# Design review: a minibinder against a resolvase N-terminal domain

The starting design was an 88-residue helical minibinder, set against the N-terminal domain of a bacterial resolvase.

Target sequence: MFRAGLYARVSTDDQQTMPLQIRALREYTVRRGWMIALQVKEIGSGASERQLREKLLEAARRREIDVVLVWRLDRWGRSVADLLATLQELEHLGVGFVSLTEALDL

Starting design: QSEEEREDYIELKRGRFRALESLFELIPEEYGVSPEEYRKYLDLFKELMKKFLSSDSPEEQREIIHSTSELLKAFLEEAEKKAAEAAQ

Predicted starting complex, target first:
Amino acid sequence: MFRAGLYARVSTDDQQTMPLQIRALREYTVRRGWMIALQVKEIGSGASERQLREKLLEAARRREIDVVLVWRLDRWGRSVADLLATLQELEHLGVGFVSLTEALDL
Amino acid sequence: QSEEEREDYIELKRGRFRALESLFELIPEEYGVSPEEYRKYLDLFKELMKKFLSSDSPEEQREIIHSTSELLKAFLEEAEKKAAEAAQ
Repeated sequence: MFRAGLYARVSTDDQQTMPLQIRALREYTVRRGWMIALQVKEIGSGASERQLREKLLEAARRREIDVVLVWRLDRWGRSVADLLATLQELEHLGVGFVSLTEALDL
Repeated sequence: QSEEEREDYIELKRGRFRALESLFELIPEEYGVSPEEYRKYLDLFKELMKKFLSSDSPEEQREIIHSTSELLKAFLEEAEKKAAEAAQ
């Protein structure tokens, strides 16, 4: 049974889409037969406001989750360097990462 | 139970690869890379993706994901260096 950490982030101007992100993440988790171990909601207007994302990274370091789920990659981070560094950390820890709206194009 | 676990691990690795592909596409948007440099890294990335999709081995898949992360790191570092050189 995989344990999922859900991360949803919206801007202060777009808070009413938060329930849509959460619903999509929870429906995906249910469809996979995974459990929701942690759900983090963050409201931010840009710069330095991913402090609650750190809760998921700490849960991964403590081996409390098996996968991180986000709606889109840009919900998780804003720069390529930040995204790559955190994805590499999750890879090192053996924790998966799934973004619901990106598809593999081959 | 073990077959369900295997399918879950395959899906996690595919999810990781999708994220790396999206990051690969963001580098030229963020740094403005030359077409020749983009093509070089794109060709290497596509080779890794083909190997990943054809692999049946969890250890091999993990190694390919790691190599892909390292490829993106190299691409990012080269793009940052060229952007810094152009800025002086």

Binder helix 1 ran across the target. Its D8, Y9 and L12 sat around target F2 and W34, R16 and A19 lay by the strand residue F97, and L23, L26, I27 and E30 covered the patch formed by target V80, L83, L84 and L87. Binder helix 3 ran along target A81, L84, Q88 and E91.

All structures and binding effects here came from computation, not measurement. Each mutant was compared with the parent sequence, meaning the best design up to that point.

## 1. A19K

With A19K, predicted affinity fell sharply, and the mutation was discarded. Binder A19 had rested against target F97, whereas the lysine mutant could not be placed reliably on the target. A long, charged side chain probably did not suit a snug position beside an aromatic ring.

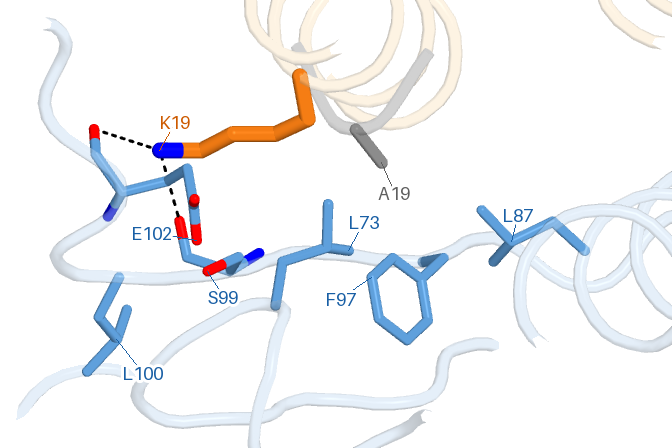
A19K near target L87, F97 and E102, with the old side chain in gray, the new one in orange and target residues in blue. The close-ups each come from a single predicted structure, whose polar contacts are dashed; the description keeps to bonds found in a majority of the models.

## 2. E11Y/R16D/A19S/L72Y

For the E11Y/R16D/A19S/L72Y mutant, modelled engagement of the target waned greatly, and the parent sequence stayed. Binder E11 had hydrogen-bonded to target Y28, R16 and A19 had met F97, and L72 had touched L84. No dependable complex emerged. Aspartate near target E91 may have been repelled, but the loss could not be assigned to any one mutation.

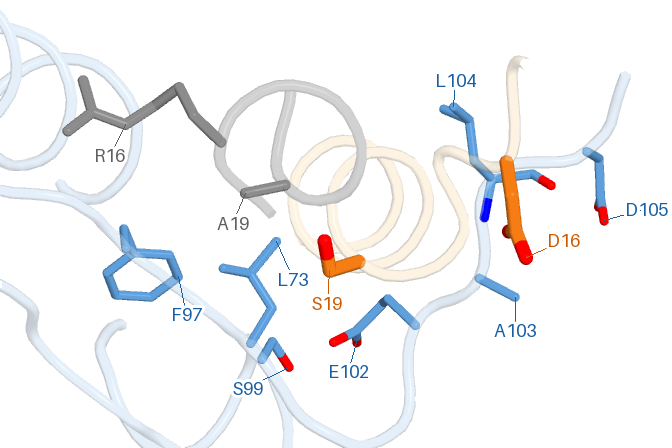
R16D and A19S, laid onto the earlier design's pose, near target F97, S99 and E102.

## 3. K73Q

Carrying K73Q, the binder improved in predicted binding and became the parent sequence. The lysine on helix 3 had only grazed target L84 and Q88, while glutamine settled against L84. A shorter, uncharged side chain plausibly lay more comfortably at the edge of this hydrophobic patch.

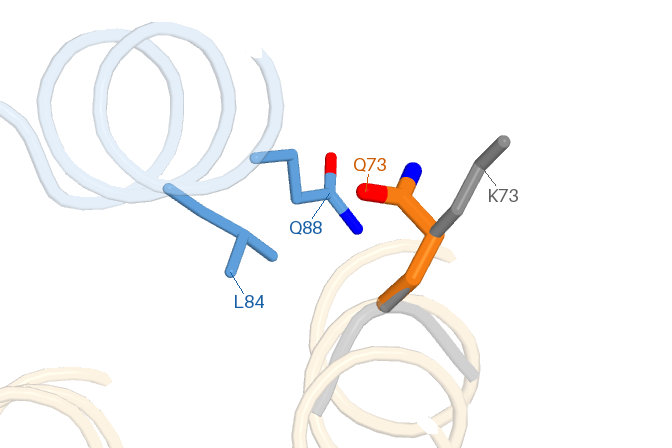
K73Q beside target L84 and Q88.

## 4. E30S

Owing to E30S, the modelled complex weakened, so glutamate was retained. Binder E30 had contacted target S79 and V80 and hydrogen-bonded to the V80 backbone. Serine kept only a faint contact with V80, apparently being too short to reach the backbone at the start of that target helix.

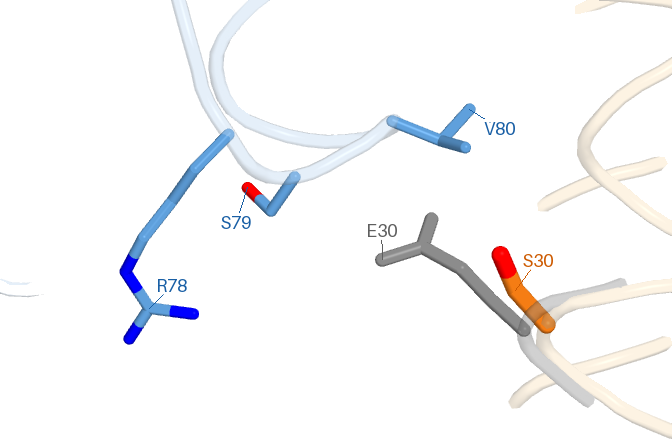
E30S beside target R78, S79 and V80.

## 5. E11Y/R18F/Q73Y

The predicted consequence of E11Y/R18F/Q73Y was much weaker binding, and the set was dropped. Binder Y11 preserved the contacts with target Y28 and R32, and Y73 touched Q88 as well as L84. At binder position 18, phenylalanine lay against target L106 and gave up arginine's hydrogen bond to the E102 backbone. That may have contributed, although the contacts did not fully explain so large a drop.

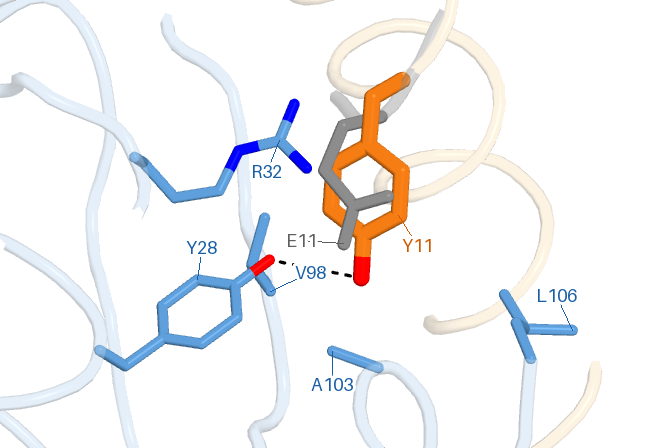
E11Y near target Y28 and R32.

## 6. E11I

E11I in the binder left predicted binding about as it was and was not kept. Isoleucine lost the hydrogen bond to target Y28 but lay against R32 and W34. Elsewhere, binder D8 lost its salt bridge to target R32, and binder R16 gained a hydrogen bond to the target L87 backbone. These gains and losses appeared to cancel.

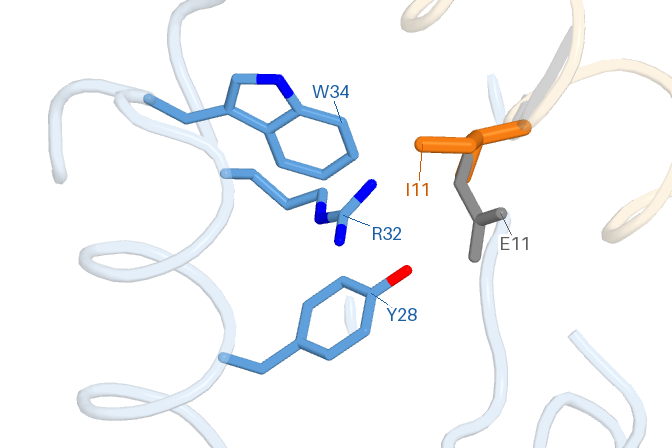
E11I among target Y28, R32 and W34.

## 7. R16N/L23F/H66M

When R16N/L23F/H66M was introduced, computed affinity fell steeply, and the parent sequence stood. Binder R16 and H66 had both met target E91, and L23 had nestled among V80, L83, L84 and L87. The mutant's position on the target was uncertain. Phenylalanine may have crowded that patch, or asparagine may have been too short, but neither was tested alone.

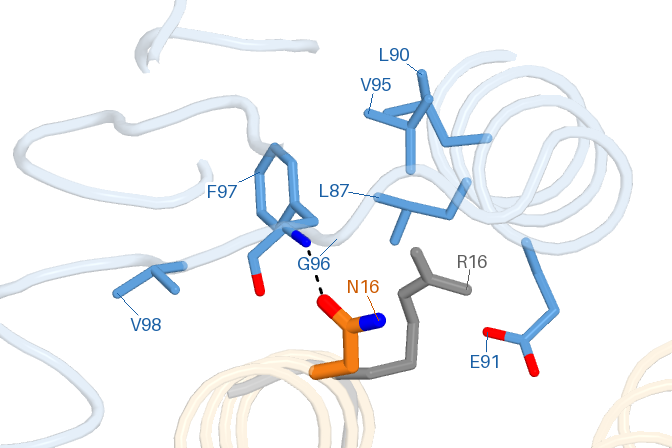
R16N near target L87, E91, V95 and F97.

## 8. F17M

Engagement of the target by the F17M mutant intensified in the prediction, and it became the parent sequence. Binder F17 had made no consistent target contact, and methionine merely brushed L104. Binder M49 on helix 2 gained contact with target L106, while R18 stopped resting against target E102. The benefit may have been indirect, with flexible methionine letting its neighbors settle against the target's C-terminal loop.

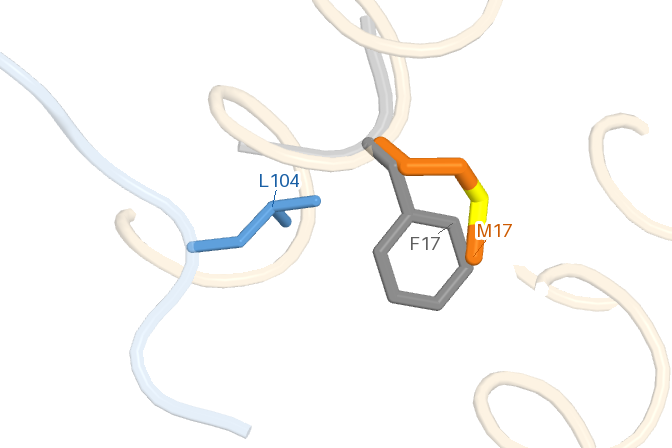
F17M near target L104.

## 9. K46L

Carrying K46L, the binder was essentially unchanged in predicted binding, so lysine stayed. Neither side chain at this helix 2 position made lasting contact with the target, which probably left the added hydrophobic surface with nothing to cover.

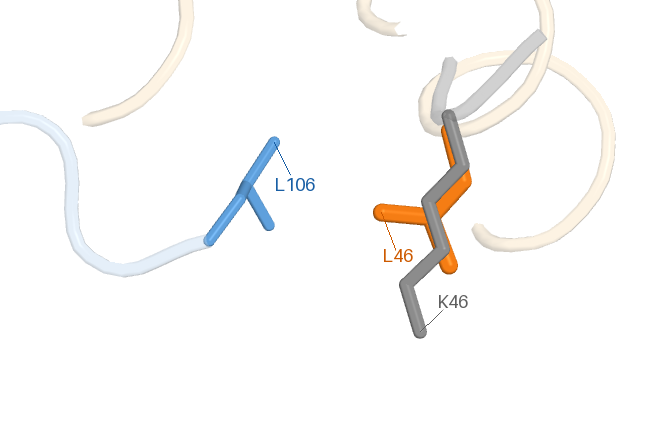
K46L with target L106.

## 10. L72I

With L72I, the modelled complex remained about as strong as before, and the mutation was not adopted. Both isomers lay against target L84, and binder L23 picked up a contact with target V80. The site seemed to accept either aliphatic shape.

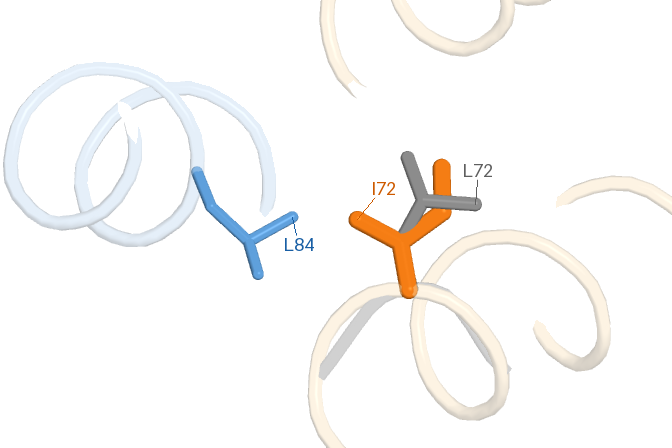
L72I beside target L84.

## 11. D8L/G15W/M17L/L26P

D8L/G15W/M17L/L26P resulted in far weaker predicted binding and was set aside. No trustworthy bound arrangement was found. Leucine could not reproduce binder D8's salt bridge to target R32 or its hydrogen bond to W34. Tryptophan added great bulk where G15 had skimmed target F97 and V98, and proline, replacing a leucine that touched target V80, risked distorting helix 1. The individual effects could not be separated.

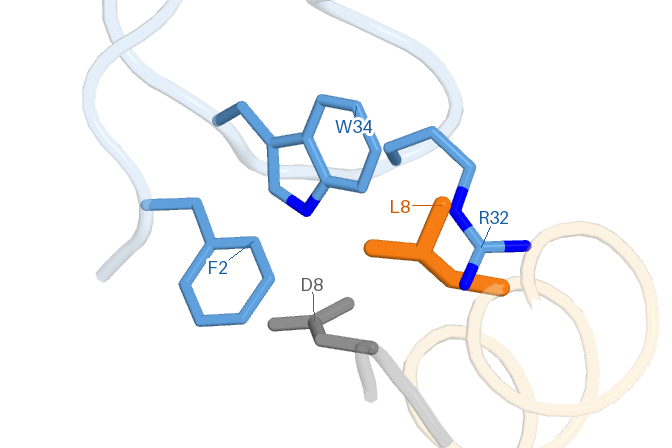
D8L, laid onto the earlier design's pose, near target F2, R32 and W34.

## 12. S22K

S22K left computed binding roughly where it had been and was not carried forward from this mutant. Serine had scarcely reached target L73 and E102, while lysine lay against both. Although its long chain and positive charge looked suited to those neighbors, the extra contact brought no clear benefit.

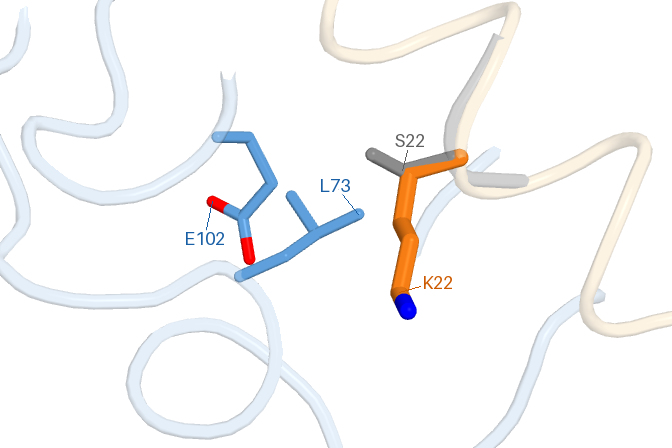
S22K beside target L73 and E102.

## 13. Y9K/R16M/R18Q/S22K

Through Y9K/R16M/R18Q/S22K, the binder's predicted affinity rose, giving a new parent sequence. Binder R16 had hydrogen-bonded to the backbone of target L87 and V95. Methionine instead fitted among L87, L90, E91 and F97, with a main-chain hydrogen bond to F97. Binder K9 still touched target F2, K22 reached L73 and E102, and Q18 lost arginine's bond to the E102 backbone.

Binder S69 also gained contact with target Q88, while L26 and E30 lost touch with target V80 and S79, respectively. A nonpolar side chain in the largely hydrophobic site around position 16 was a plausible source of the gain, but only S22K had been tested alone, with little effect.

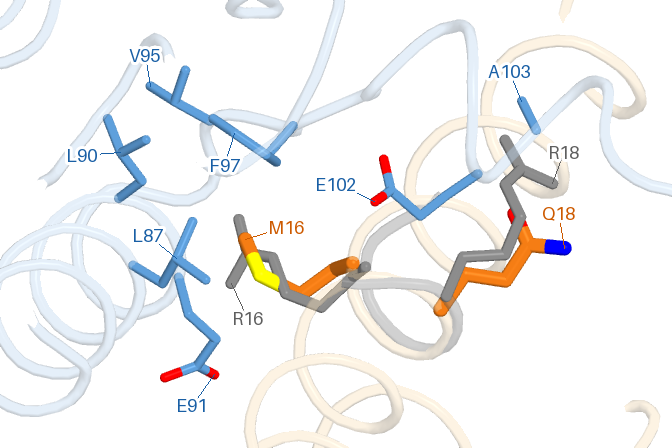
R16M and R18Q near target L87, L90, E91, F97 and E102.

## 14. D8M/G15N/R62N/L76Y

For D8M/G15N/R62N/L76Y, modelled engagement persisted largely unchanged, and the parent sequence was retained. Binder M8 kept contact with target F2 and W34 but lost aspartate's polar bonds. Binder N15 reached target V98, N62 stayed marginal to E91, and Y76 covered V80 and A81 as leucine had. Binder M16 lost its main-chain bond to target F97, and other contacts shifted in both directions, so gains may have offset losses.

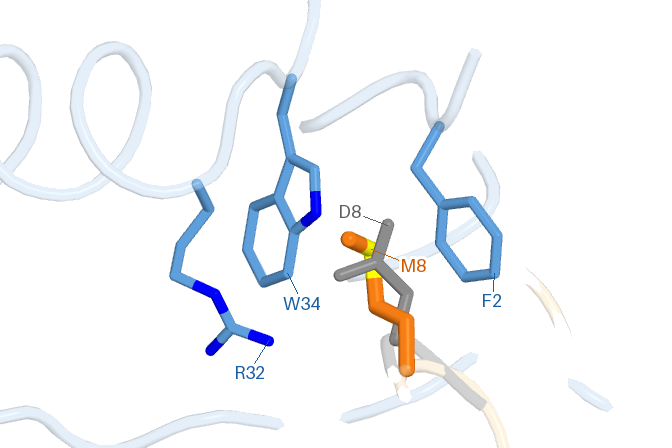
D8M beside target F2, R32 and W34.

## 15. E80F

Bearing E80F, the binder was expected to bind about as well as before, and glutamate was kept. Binder E80 had only skirted target A81, and phenylalanine made no regular contact. This end of helix 3 was probably too peripheral for an aromatic ring to help.

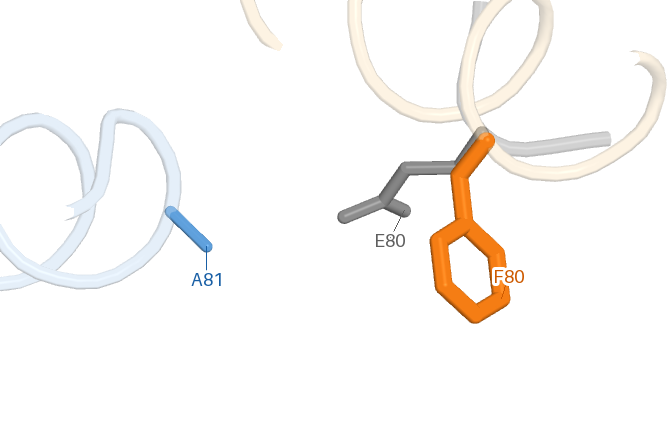
E80F near target A81.

## 16. L23Y/E30Y/Q73S

Owing to L23Y/E30Y/Q73S, the computed complex weakened greatly, and the mutant was rejected. Binder L23 had touched target L73, L83, L84 and L87, whereas tyrosine touched only L83. Binder Y30 lost the hydrogen bond to the target V80 backbone, and S73 exchanged contact with target L84 for a hydrogen bond to Q88. New contacts from binder Q18 and A19 did not compensate. The lost V80 bond echoed E30S, though any of these mutations could have contributed.

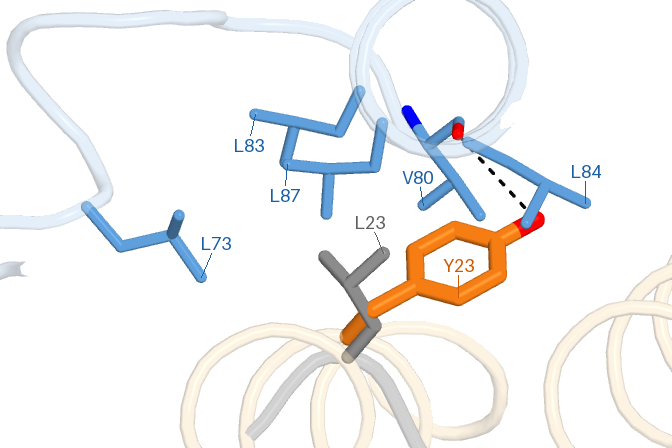
L23Y among target L73, V80, L83, L84 and L87.

## 17. L12V/R14M/L23V

The predicted consequence of L12V/R14M/L23V was stronger binding, and the mutations were kept. Binder V12 preserved leucine's contacts with target F2, W34, V67 and G96. Binder M14 lay against target L104, where arginine had made no stable contact. Binder V23 retained only target L83, while E11 gained W34 and A19 gained L87.

Since Y23 had also touched only L83, shedding the other contacts did not in itself explain either outcome. The smaller valines may have let helix 1 seat better, and methionine may have helped by covering L104, but none was tested separately.

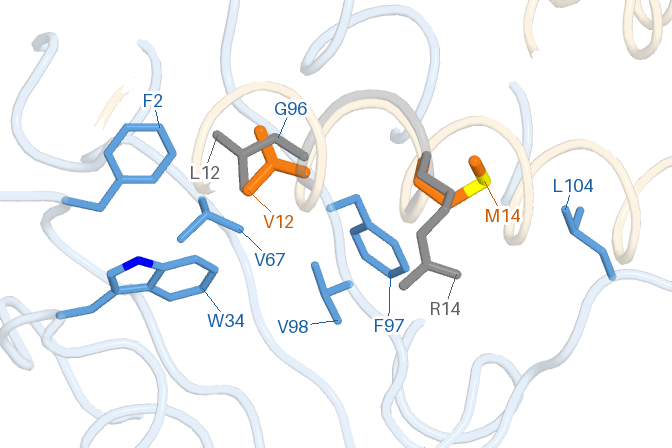
L12V and R14M near target F2, W34, V67 and L104.

## The final design

The best design overall combined Y9K, L12V, R14M, R16M, F17M, R18Q, S22K, L23V and K73Q. It was predicted to bind far better than the start, with a confidently modelled interface.

Final design: QSEEEREDKIEVKMGMMQALEKVFELIPEEYGVSPEEYRKYLDLFKELMKKFLSSDSPEEQREIIHSTSELLQAFLEEAEKKAAEAAQ

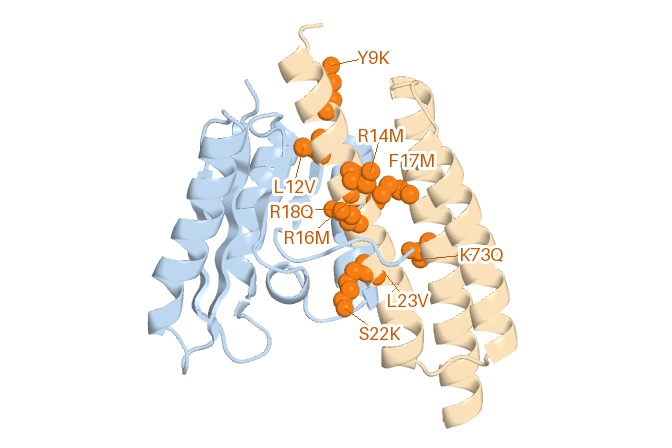
The whole final complex, with the target in pale blue, the binder in pale orange and side chains that differ from the start as orange spheres.

## What the predictions favored

Helix 1 carried most of the interface, and the predictions favored small or flexible nonpolar side chains along it. Binder V12 sat by target F2 and W34, M14 by L104, M16 and A19 by L87 and F97, and V23 by L83. Apart from A19, these arrived in combinations, so their individual worth remained uncertain. Methionine at binder position 17 helped on its own.

Among polar contacts, the best supported was binder E30 reaching the target V80 backbone. The bonds from binder D8 to target R32 and W34, and from E11 to Y28, appeared replaceable. On helix 3, the favored arrangement had an aliphatic residue at 72 and glutamine at 73 against target L84, with H66, S69 and L76 meeting target E91, Q88 and V80/A81, respectively.

The clearest things to avoid were lysine at binder position 19 and serine at 30. Aromatics at 23, short polar residues at 16 and proline within helix 1 appeared only in combinations with much weaker predicted binding, so they remained suspects. Hydrophobic residues at binder positions 46 and 80, which made no lasting contact with the target, offered no predicted gain.